# Fitting a minibinder to a DUF4176 protein

The target was a DUF4176 domain-containing protein from Bacillota, possibly just one domain of it. Its binding site combined a strand available for backbone pairing, neighboring loops and a helical patch rich in aromatic residues.

Target sequence: MENKILPLGSVVTLKGGDDTELMIISRGSTIEELDNHNGKRMVYYDYGSVVIPNGMQSPDTVFFFNRENVKSVLFEGYRNDAEVHFTNHYDSWVQASTVPKGKI

Starting minibinder, 72 residues: MEGMTLDEMVQVAKERKEAELRELGIPYDVNVYDSLKDPNKKIIWFDLYPPEDLEDLIYLPIQVIIVYLFLN

Modelled complex:
């Protein structure tokens, strides 16, 4: 059984976390860090999320993590045809990418 | 980017990424935010709207690119 990417709106908790409930708002986000010495780092994460009930109050309040970091799935989000298409192809898309997966 | 202020770094990084997205033909929205946690940090948030056919070509389901910039 594959650990398939969850749909938008799914609610999860994290391994090693304090059981904070996080709602998934993005999949496959690319994070790029630049400093004033031309240091550059680019990774992707499977999920971006916000705390329930706070929502996205600022970009600083978006938490990024991966499928392997999920402890429990409390709610699976709505799946229309477009969402099913995305989740069916996500693994192929990220496998073909040269952007490395980030780690938390 | 040595010798630049944080605002100058933001402008350079933002313009560079915009040029990349325009070359790829990817429509986007961009917003620049101050970090609430770190005054030496800025966040450039790109929301991407790739056309259906281009999504297959770029091999990554990119919906968002976030650029964190900070002074060392």
């Amino acid at each position: 059984m594959e650990n398939k990417i969850l749909p938008l709106g799914s609610v999860v908790t994290l391994k090693g976390g304090d059981d904070t409930e996080l709602m998934i708002i993005s999949r496959g986000s690319t994070i790029e860090e630049l400093d004033n010495h031309n240091g550059k780092r680019m990774v992707y994460y499977d999920y971006g999320s916000v705390v329930i009930p706070n929502g996205m109050q600022s970009p600083d309040t978006v938490f990024f993590f991966n499928r392997e970091n999920v402890k429990s799935v409390l709610f699976e989000g709505y799946r229309n045809d477009a969402e099913v298409h995305f989740t069916n192809h996500y693994d192929s898309w990220v496998q073909a990418s040269t952007v490395p997966k980030g780690k938390i | 980017m040595e010798g630049m202020t944080l605002d100058e770094m933001v402008q350079v990084a933002k313009e560079r990424k915009e040029a990349e997205l325009r070359e790829l033909g990817i429509p986007y929205d961009v917003n620049v935010y101050d970090s609430l946690k770190d005054p030496n940090k800025k966040i450039i948030w790109f929301d991407l709207y790739p056309p259906e056919d281009l999504e297959d070509l770029i091999y990554l389901p990119i919906q968002v690119i976030i650029v964190y910039l900070f002074l060392n």

Every structure and outcome here was predicted computationally, and none was tested experimentally. In each round, a script made substitutions in the baseline, the best binder so far, and only improvements were carried forward.

## The paired strand and nearby loops

Round 1 made p.Ile66Tyr. The binder's isoleucine had formed backbone hydrogen bonds with target Thr30 and Glu32 while resting against Ile31 and Phe64. The substitution left the predicted hold looser than the baseline's. Tyrosine only grazed target Thr30, and neighboring strand pairing was lost, suggesting that the ring was too bulky.

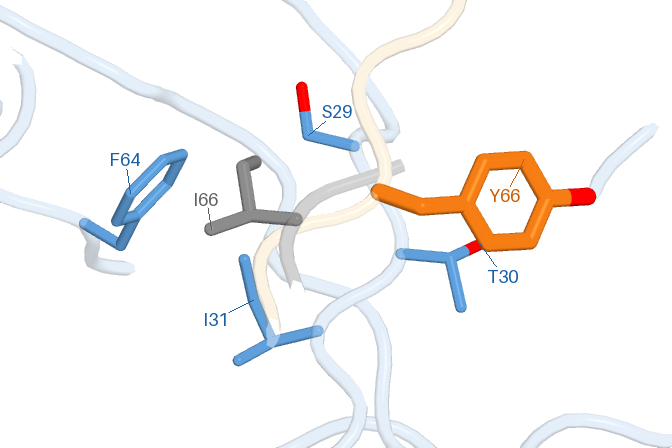
Here p.Ile66Tyr is shown with the old side chain gray, the new one orange, and target Ser29, Thr30, Ile31 and Phe64 blue. Here and below, any dashes link polar atoms that lie close in one sampled model; the discussion ignores those that don't recur across predictions.

Round 2 tried p.Tyr33Ser, removing a ring on the binder's first strand that lay against target Pro59. It counted as neutral for predicted binding. Serine still reached the proline, so the ring seemed dispensable.

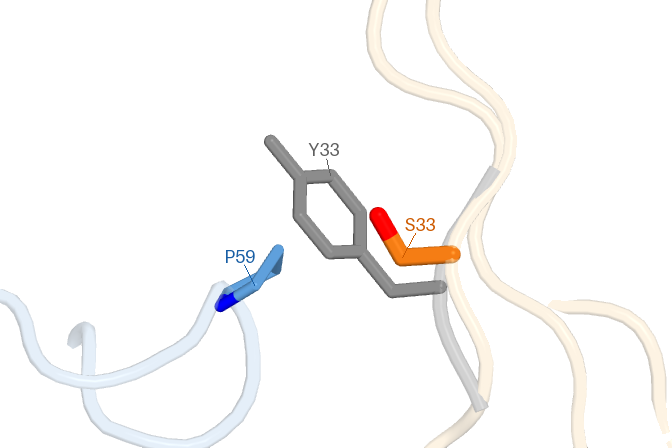
The p.Tyr33Ser substitution beside target Pro59.

Round 3 made p.Ile43Asn on the second strand, where isoleucine also touched target Pro59. Under this substitution, predicted binding was far worse. The binder could not be placed reliably, perhaps because a polar amide suited the proline's nonpolar ring poorly.

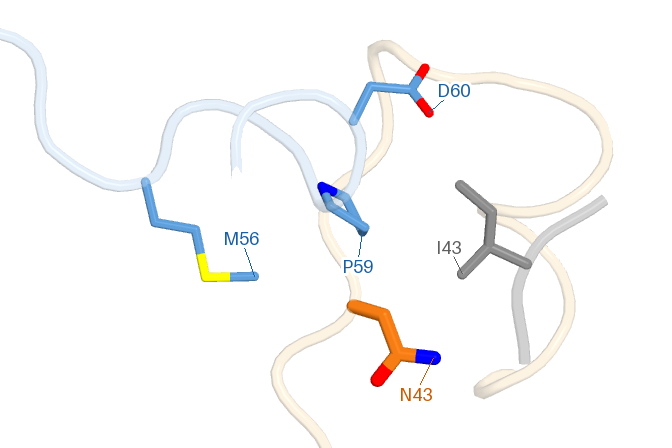
The p.Ile43Asn variant, overlaid on the earlier pose, near target Met56, Pro59 and Asp60.

## The chain ends and flanking contacts

Round 4 introduced p.Asn72Asp at the binder's tail, which had hydrogen-bonded to target Asp35 and Asn36 and touched His37. The modelled hold stayed about as it was. Aspartate kept no lasting contact, so those terminal interactions probably contributed little.

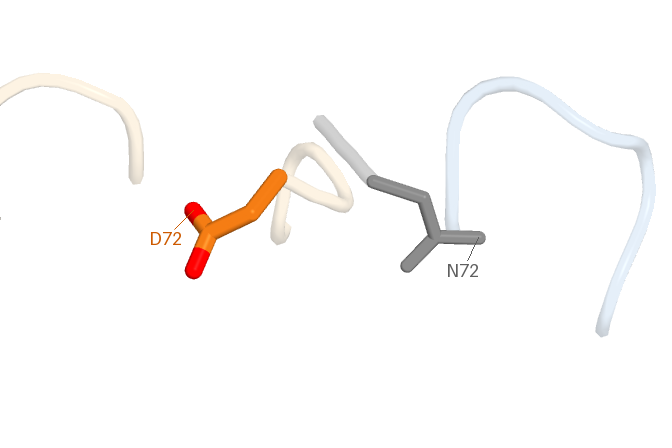
The p.Asn72Asp substitution, with the old binder overlaid on the new pose.

Round 5 combined p.Glu2Asp, p.Tyr33Ile and p.Leu69Val. Binder Glu2 had contacted target Asn36 and His37, while the other two met target Pro59 and Leu34, respectively. The set amounted to a predicted downgrade. Aspartate kept a hydrogen bond to His37 but lost the backbone bond to Asn36, one possible cause; isoleucine and valine retained their partners.

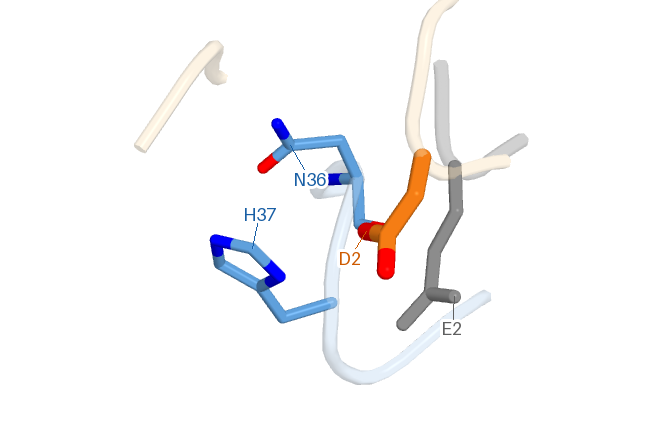
The p.Glu2Asp substitution near target Asn36 and His37, with the old binder overlaid.

Round 6 brought p.Met1Val, p.Lys17Asn and p.Lys37Arg. The original residues had, respectively, touched target Asn36, formed a salt bridge with Glu32 and hydrogen-bonded to Asp60's backbone. Under these substitutions, computed binding was far worse. No dependable pose emerged. Losing the charge pair may have hurt, but that change was not isolated.

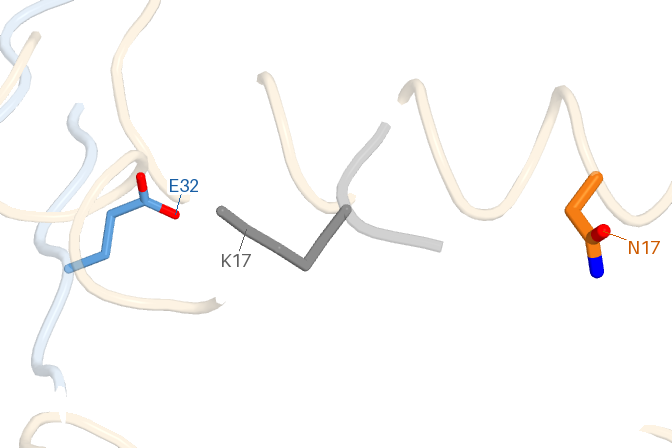
The p.Lys17Asn substitution, overlaid on the earlier pose, near target Glu32.

## Around the helical patch and along the strand

Round 7 grouped p.Tyr33Trp, p.Tyr59Leu and p.Pro61Phe. The tyrosines had touched target Pro59 and Ala96, and the proline had nestled against target Phe86, Tyr90 and Trp93. Together the changes left the predicted hold far looser. Placement became uncertain. Phenylalanine may have crowded a patch suited to compact proline, though its companions could also have been responsible.

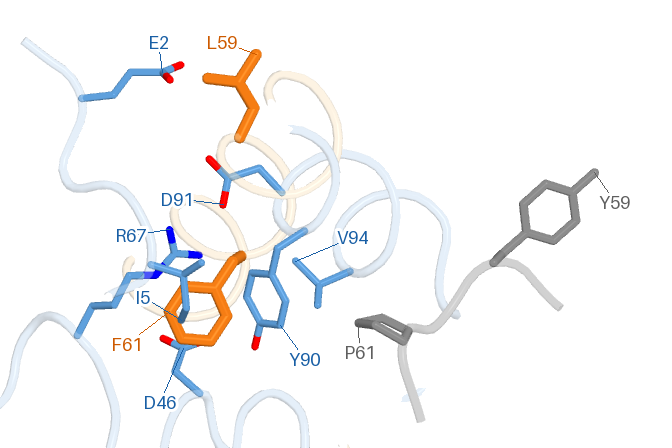
The p.Pro61Phe and p.Tyr59Leu substitutions, overlaid on the earlier pose, with target residues including Tyr90, Asp91 and Val94.

Round 8 applied p.Tyr59Phe, p.Ile62Leu and p.Gln63Val within one binder loop. Tyrosine had met target Ala96 and glutamine target Phe86, while isoleucine had no regular partner. This was a downgrade in modelled binding. Phenylalanine moved to target Trp93, leucine brushed Gly28 and valine's backbone paired with Thr30. Contacts near the binder's N-terminus were lost, possibly outweighing these additions.

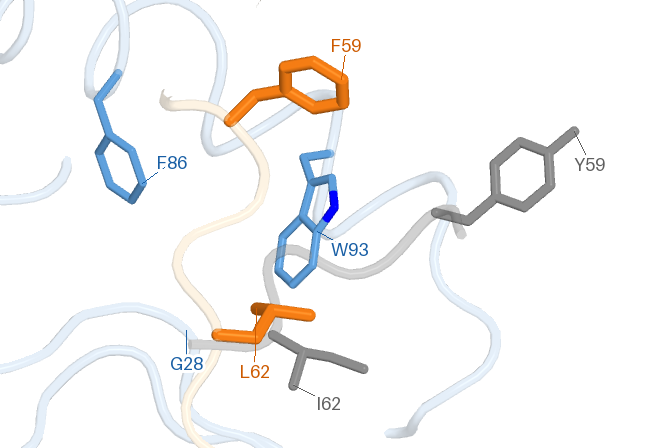
The p.Tyr59Phe and p.Ile62Leu substitutions near target Gly28, Phe86 and Trp93, with the old binder overlaid.

Round 9 joined p.Met1Tyr, p.Ser35Lys and p.Val64Thr. Methionine had touched target Asn36, serine had hydrogen-bonded to Asp60, and valine's backbone had paired with Thr30. With these changes, predicted binding was far worse. There was no trustworthy pose to explain why.

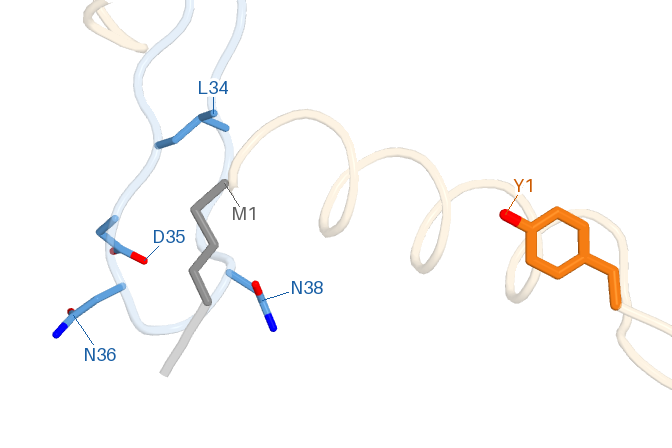
The p.Met1Tyr substitution, overlaid on the earlier pose, near target Leu34, Asp35, Asn36 and Asn38.

Round 10 made p.Leu69Met on the third strand, where leucine leaned on target Leu34. It left the expected hold essentially unchanged. Methionine made the same contact, apparently an adequate nonpolar replacement.

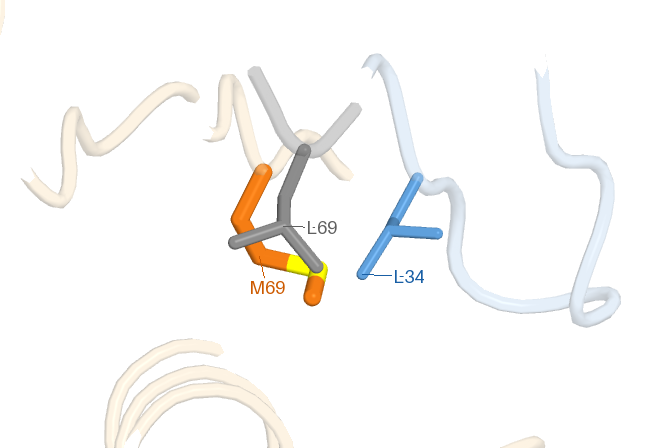
The p.Leu69Met substitution beside target Leu34.

Round 11 tried p.Ile62Gly, removing a loop side chain with no consistent target contact. It ranked as an upgrade to predicted binding and became the baseline. Glycine had no steady partner either, but binder Gln63 gained contact with target Gly28, and binder Lys41 formed a salt bridge with target Asp60. Glycine permits backbone angles that isoleucine resists, which may have let the loop settle.

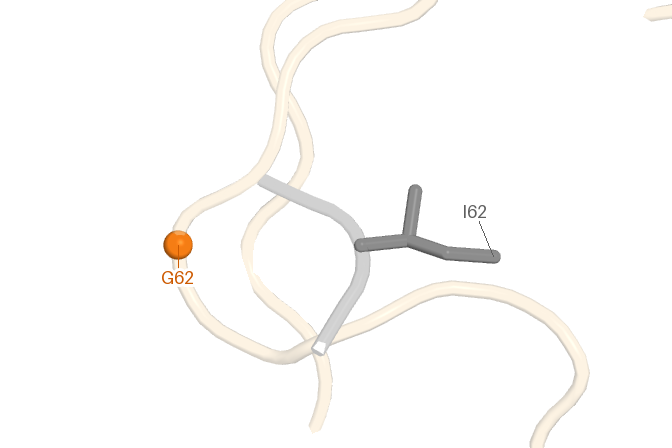
The p.Ile62Gly substitution, with the old binder overlaid on the new pose.

Round 12 combined p.Ser35Arg, p.Leu60Met and p.Gln63Ile. Serine had bonded to target Asp60, leucine had lain against Gly28, Tyr90, Trp93 and Val94, and glutamine had hydrogen-bonded to the backbone of Arg27 and Ser29. Under this trio, modelled binding was far worse. No reliable complex formed. As in round 9, a long, positive residue had replaced binder Ser35, a plausible but unisolated cause.

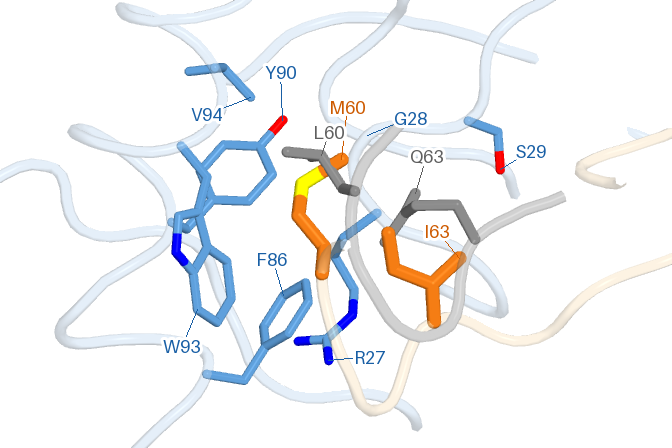
The p.Leu60Met and p.Gln63Ile substitutions among target residues including Arg27, Ser29, Tyr90 and Trp93.

## The strand's far end and the target's Asp60 loop

Round 13 tested p.Leu69Val alone, shortening the side chain that touched target Leu34. The predicted hold remained much the same. Valine only skimmed Leu34, suggesting that close packing there mattered little.

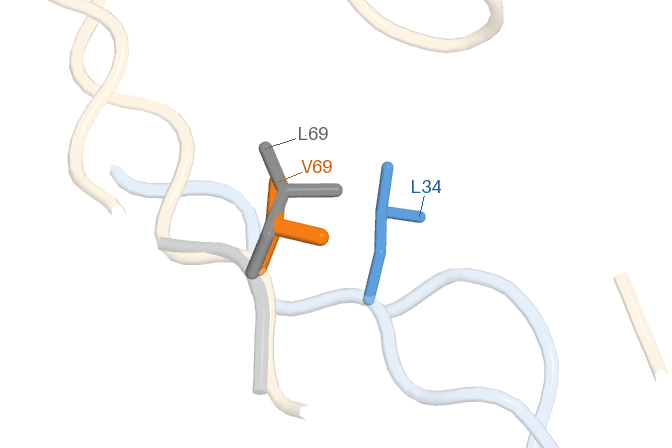
The p.Leu69Val substitution beside target Leu34.

Round 14 made p.Leu69Lys at that same contact with target Leu34. It was a large upgrade to predicted binding and was carried forward. The pose shifted: lysine's backbone bonded to target Leu34 and Asn36, binder Gln63 paired with target Thr30, and binder Leu60 reached target Tyr44.

The strand appeared to have slid along its partner by one residue. Because strand side chains alternate between faces, lysine's preference for water may have favored a realignment that nonpolar leucine, methionine and valine did not.

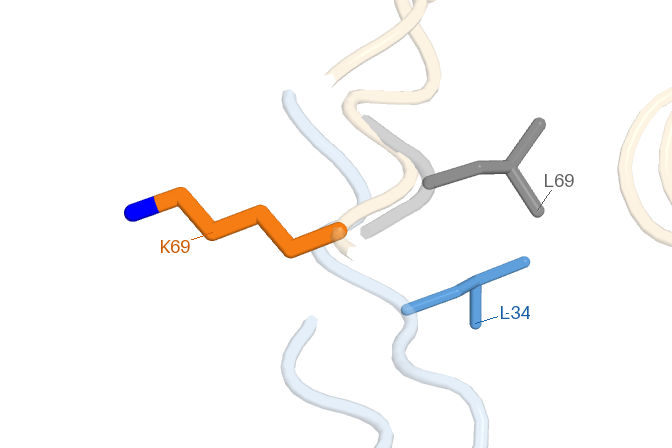
The p.Leu69Lys substitution near target Leu34, with the old binder overlaid.

Round 15 introduced p.Lys41Tyr on the second strand, where lysine formed the salt bridge with target Asp60. Under it, predicted binding was far worse. Tyrosine found no stable partner, so the positive charge was probably important in this pose.

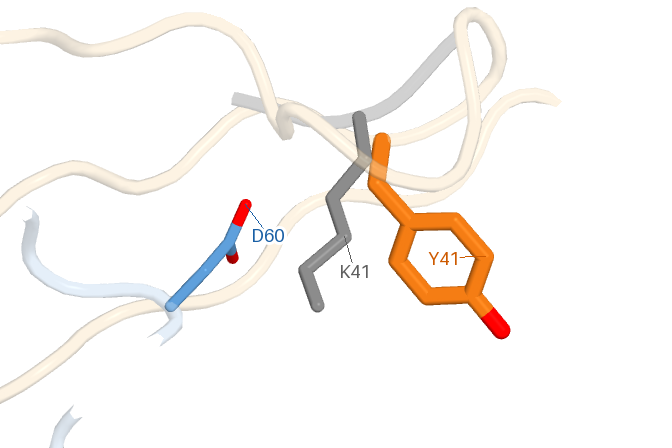
The p.Lys41Tyr substitution beside target Asp60.

Round 16 tried p.Leu71Met. Leucine had touched target Asp35 and His37, with backbone hydrogen bonds to Asn36 and His37. The swap left the computed hold about as it was. Methionine kept those bonds and the Asp35 contact, suggesting that the backbone did most of the work.

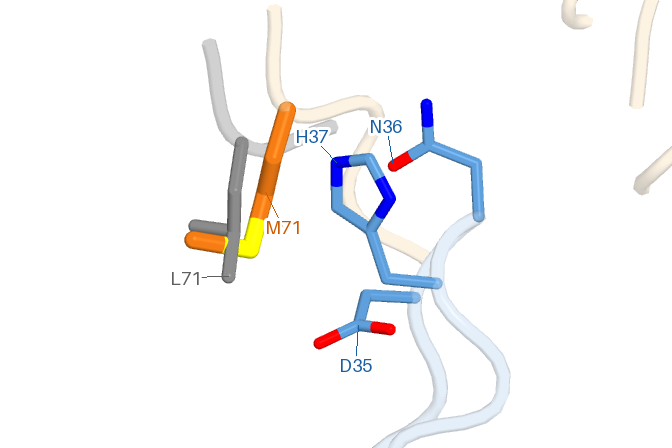
The p.Leu71Met substitution near target Asp35, Asn36 and His37.

## Across the sheet and the binder's helix

Round 17 combined p.Asp34Pro, p.Gln63Asn and p.Tyr68Val. Aspartate had grazed target Asp60, glutamine had bonded to Ser29 and Thr30, and tyrosine had rested on Leu34 and Asp35. The set was a predicted upgrade and became the baseline. Asparagine added a backbone bond to target Ser29, valine brushed Leu34, and proline made no lasting contact. The extra bonding or the removal of an acid near Asp60 may have helped, but neither was tested alone.

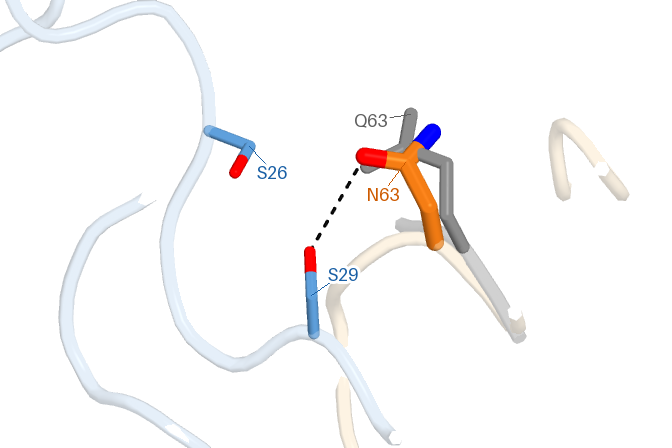
The p.Gln63Asn substitution near target Ser26 and Ser29.

Round 18 brought p.Met1Leu, p.Leu57Trp and p.Ile65Tyr. Methionine's backbone had bonded to target Asn38, and binder Leu57 had no steady partner. Isoleucine had paired with target Thr30 and Glu32 and touched Ile31 and Phe64. With these substitutions, expected binding was worse. The new leucine met target Leu34, tryptophan grazed Trp93, and tyrosine kept isoleucine's contacts while adding Ser29. Binder Asn63 lost a hydrogen bond to that serine, hinting at crowding, though the cause was not isolated.

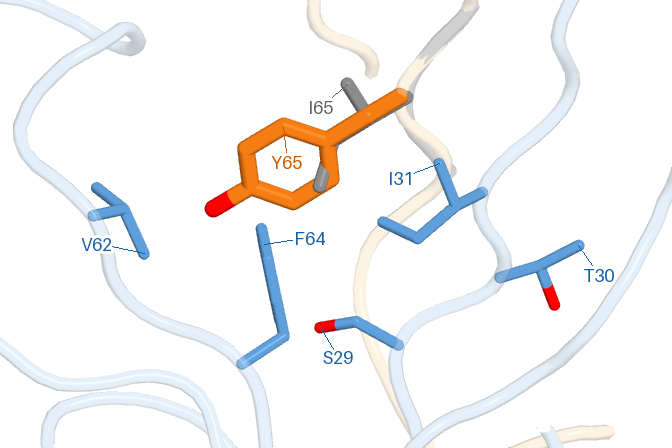
The p.Ile65Tyr substitution among target Ser29, Thr30, Ile31, Val62 and Phe64.

Round 19 made p.Lys17His in the binder's helix, where lysine by then only brushed target Glu32. The predicted hold stayed about the same. Histidine had no steady contact, but binder Arg16 formed a salt bridge with Glu32, perhaps compensating despite nearing the target's positive Lys40.

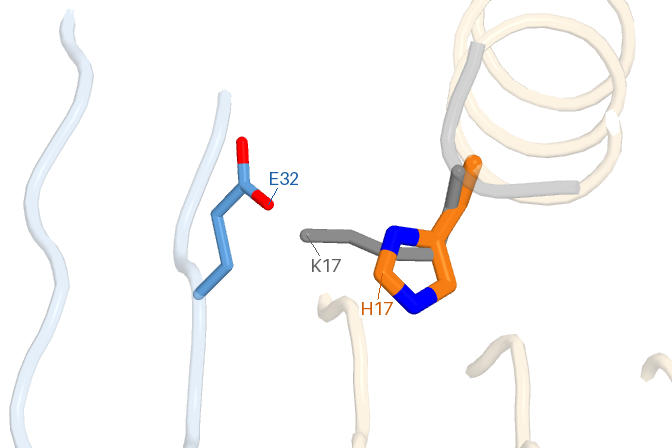
The p.Lys17His substitution near target Glu32.

## What this target wanted from a binder

The best design came from round 17, with predicted binding far better than the start's. It carried p.Asp34Pro, p.Ile62Gly, p.Gln63Asn, p.Tyr68Val and p.Leu69Lys.

Final sequence: MEGMTLDEMVQVAKERKEAELRELGIPYDVNVYPSLKDPNKKIIWFDLYPPEDLEDLIYLPGNVIIVVKFLN

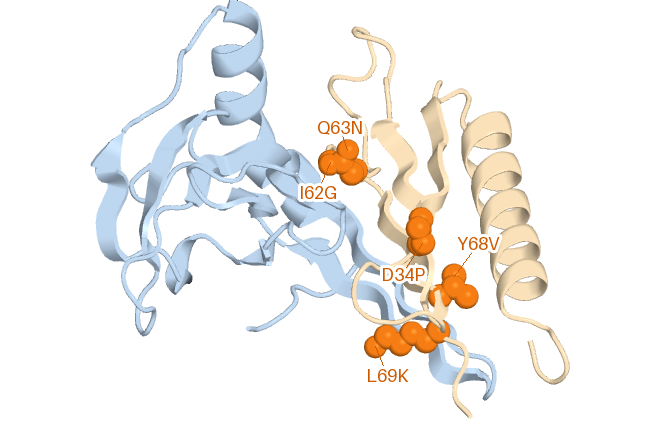
The whole final complex, with the target pale blue, the binder pale orange and side chains that differ from the start as orange spheres.

The predictions favored backbone pairing from binder positions 62, 63, 65, 67 and 69 along target Arg27 to Asn36. Flexible glycine suited 62, and lysine outranked nonpolar residues at 69. The favored design had a small amide at 63 and isoleucine at 65, against target Ile31 and Phe64.

Beside that strand, binder Leu60 and Pro61 covered the helical patch, nonpolar Ile43 and Trp45 met target Pro59, and binder Ser35 and Lys41 offered target Asp60 a hydroxyl and a positive charge.

The predictions argued against asparagine at binder position 43, trading away the charge at 41, and tyrosine facing target Ile31 and Phe64. Less certainly, since they appeared only in combinations, long positive residues at 35 and a bulky aromatic at 61 were also disfavored.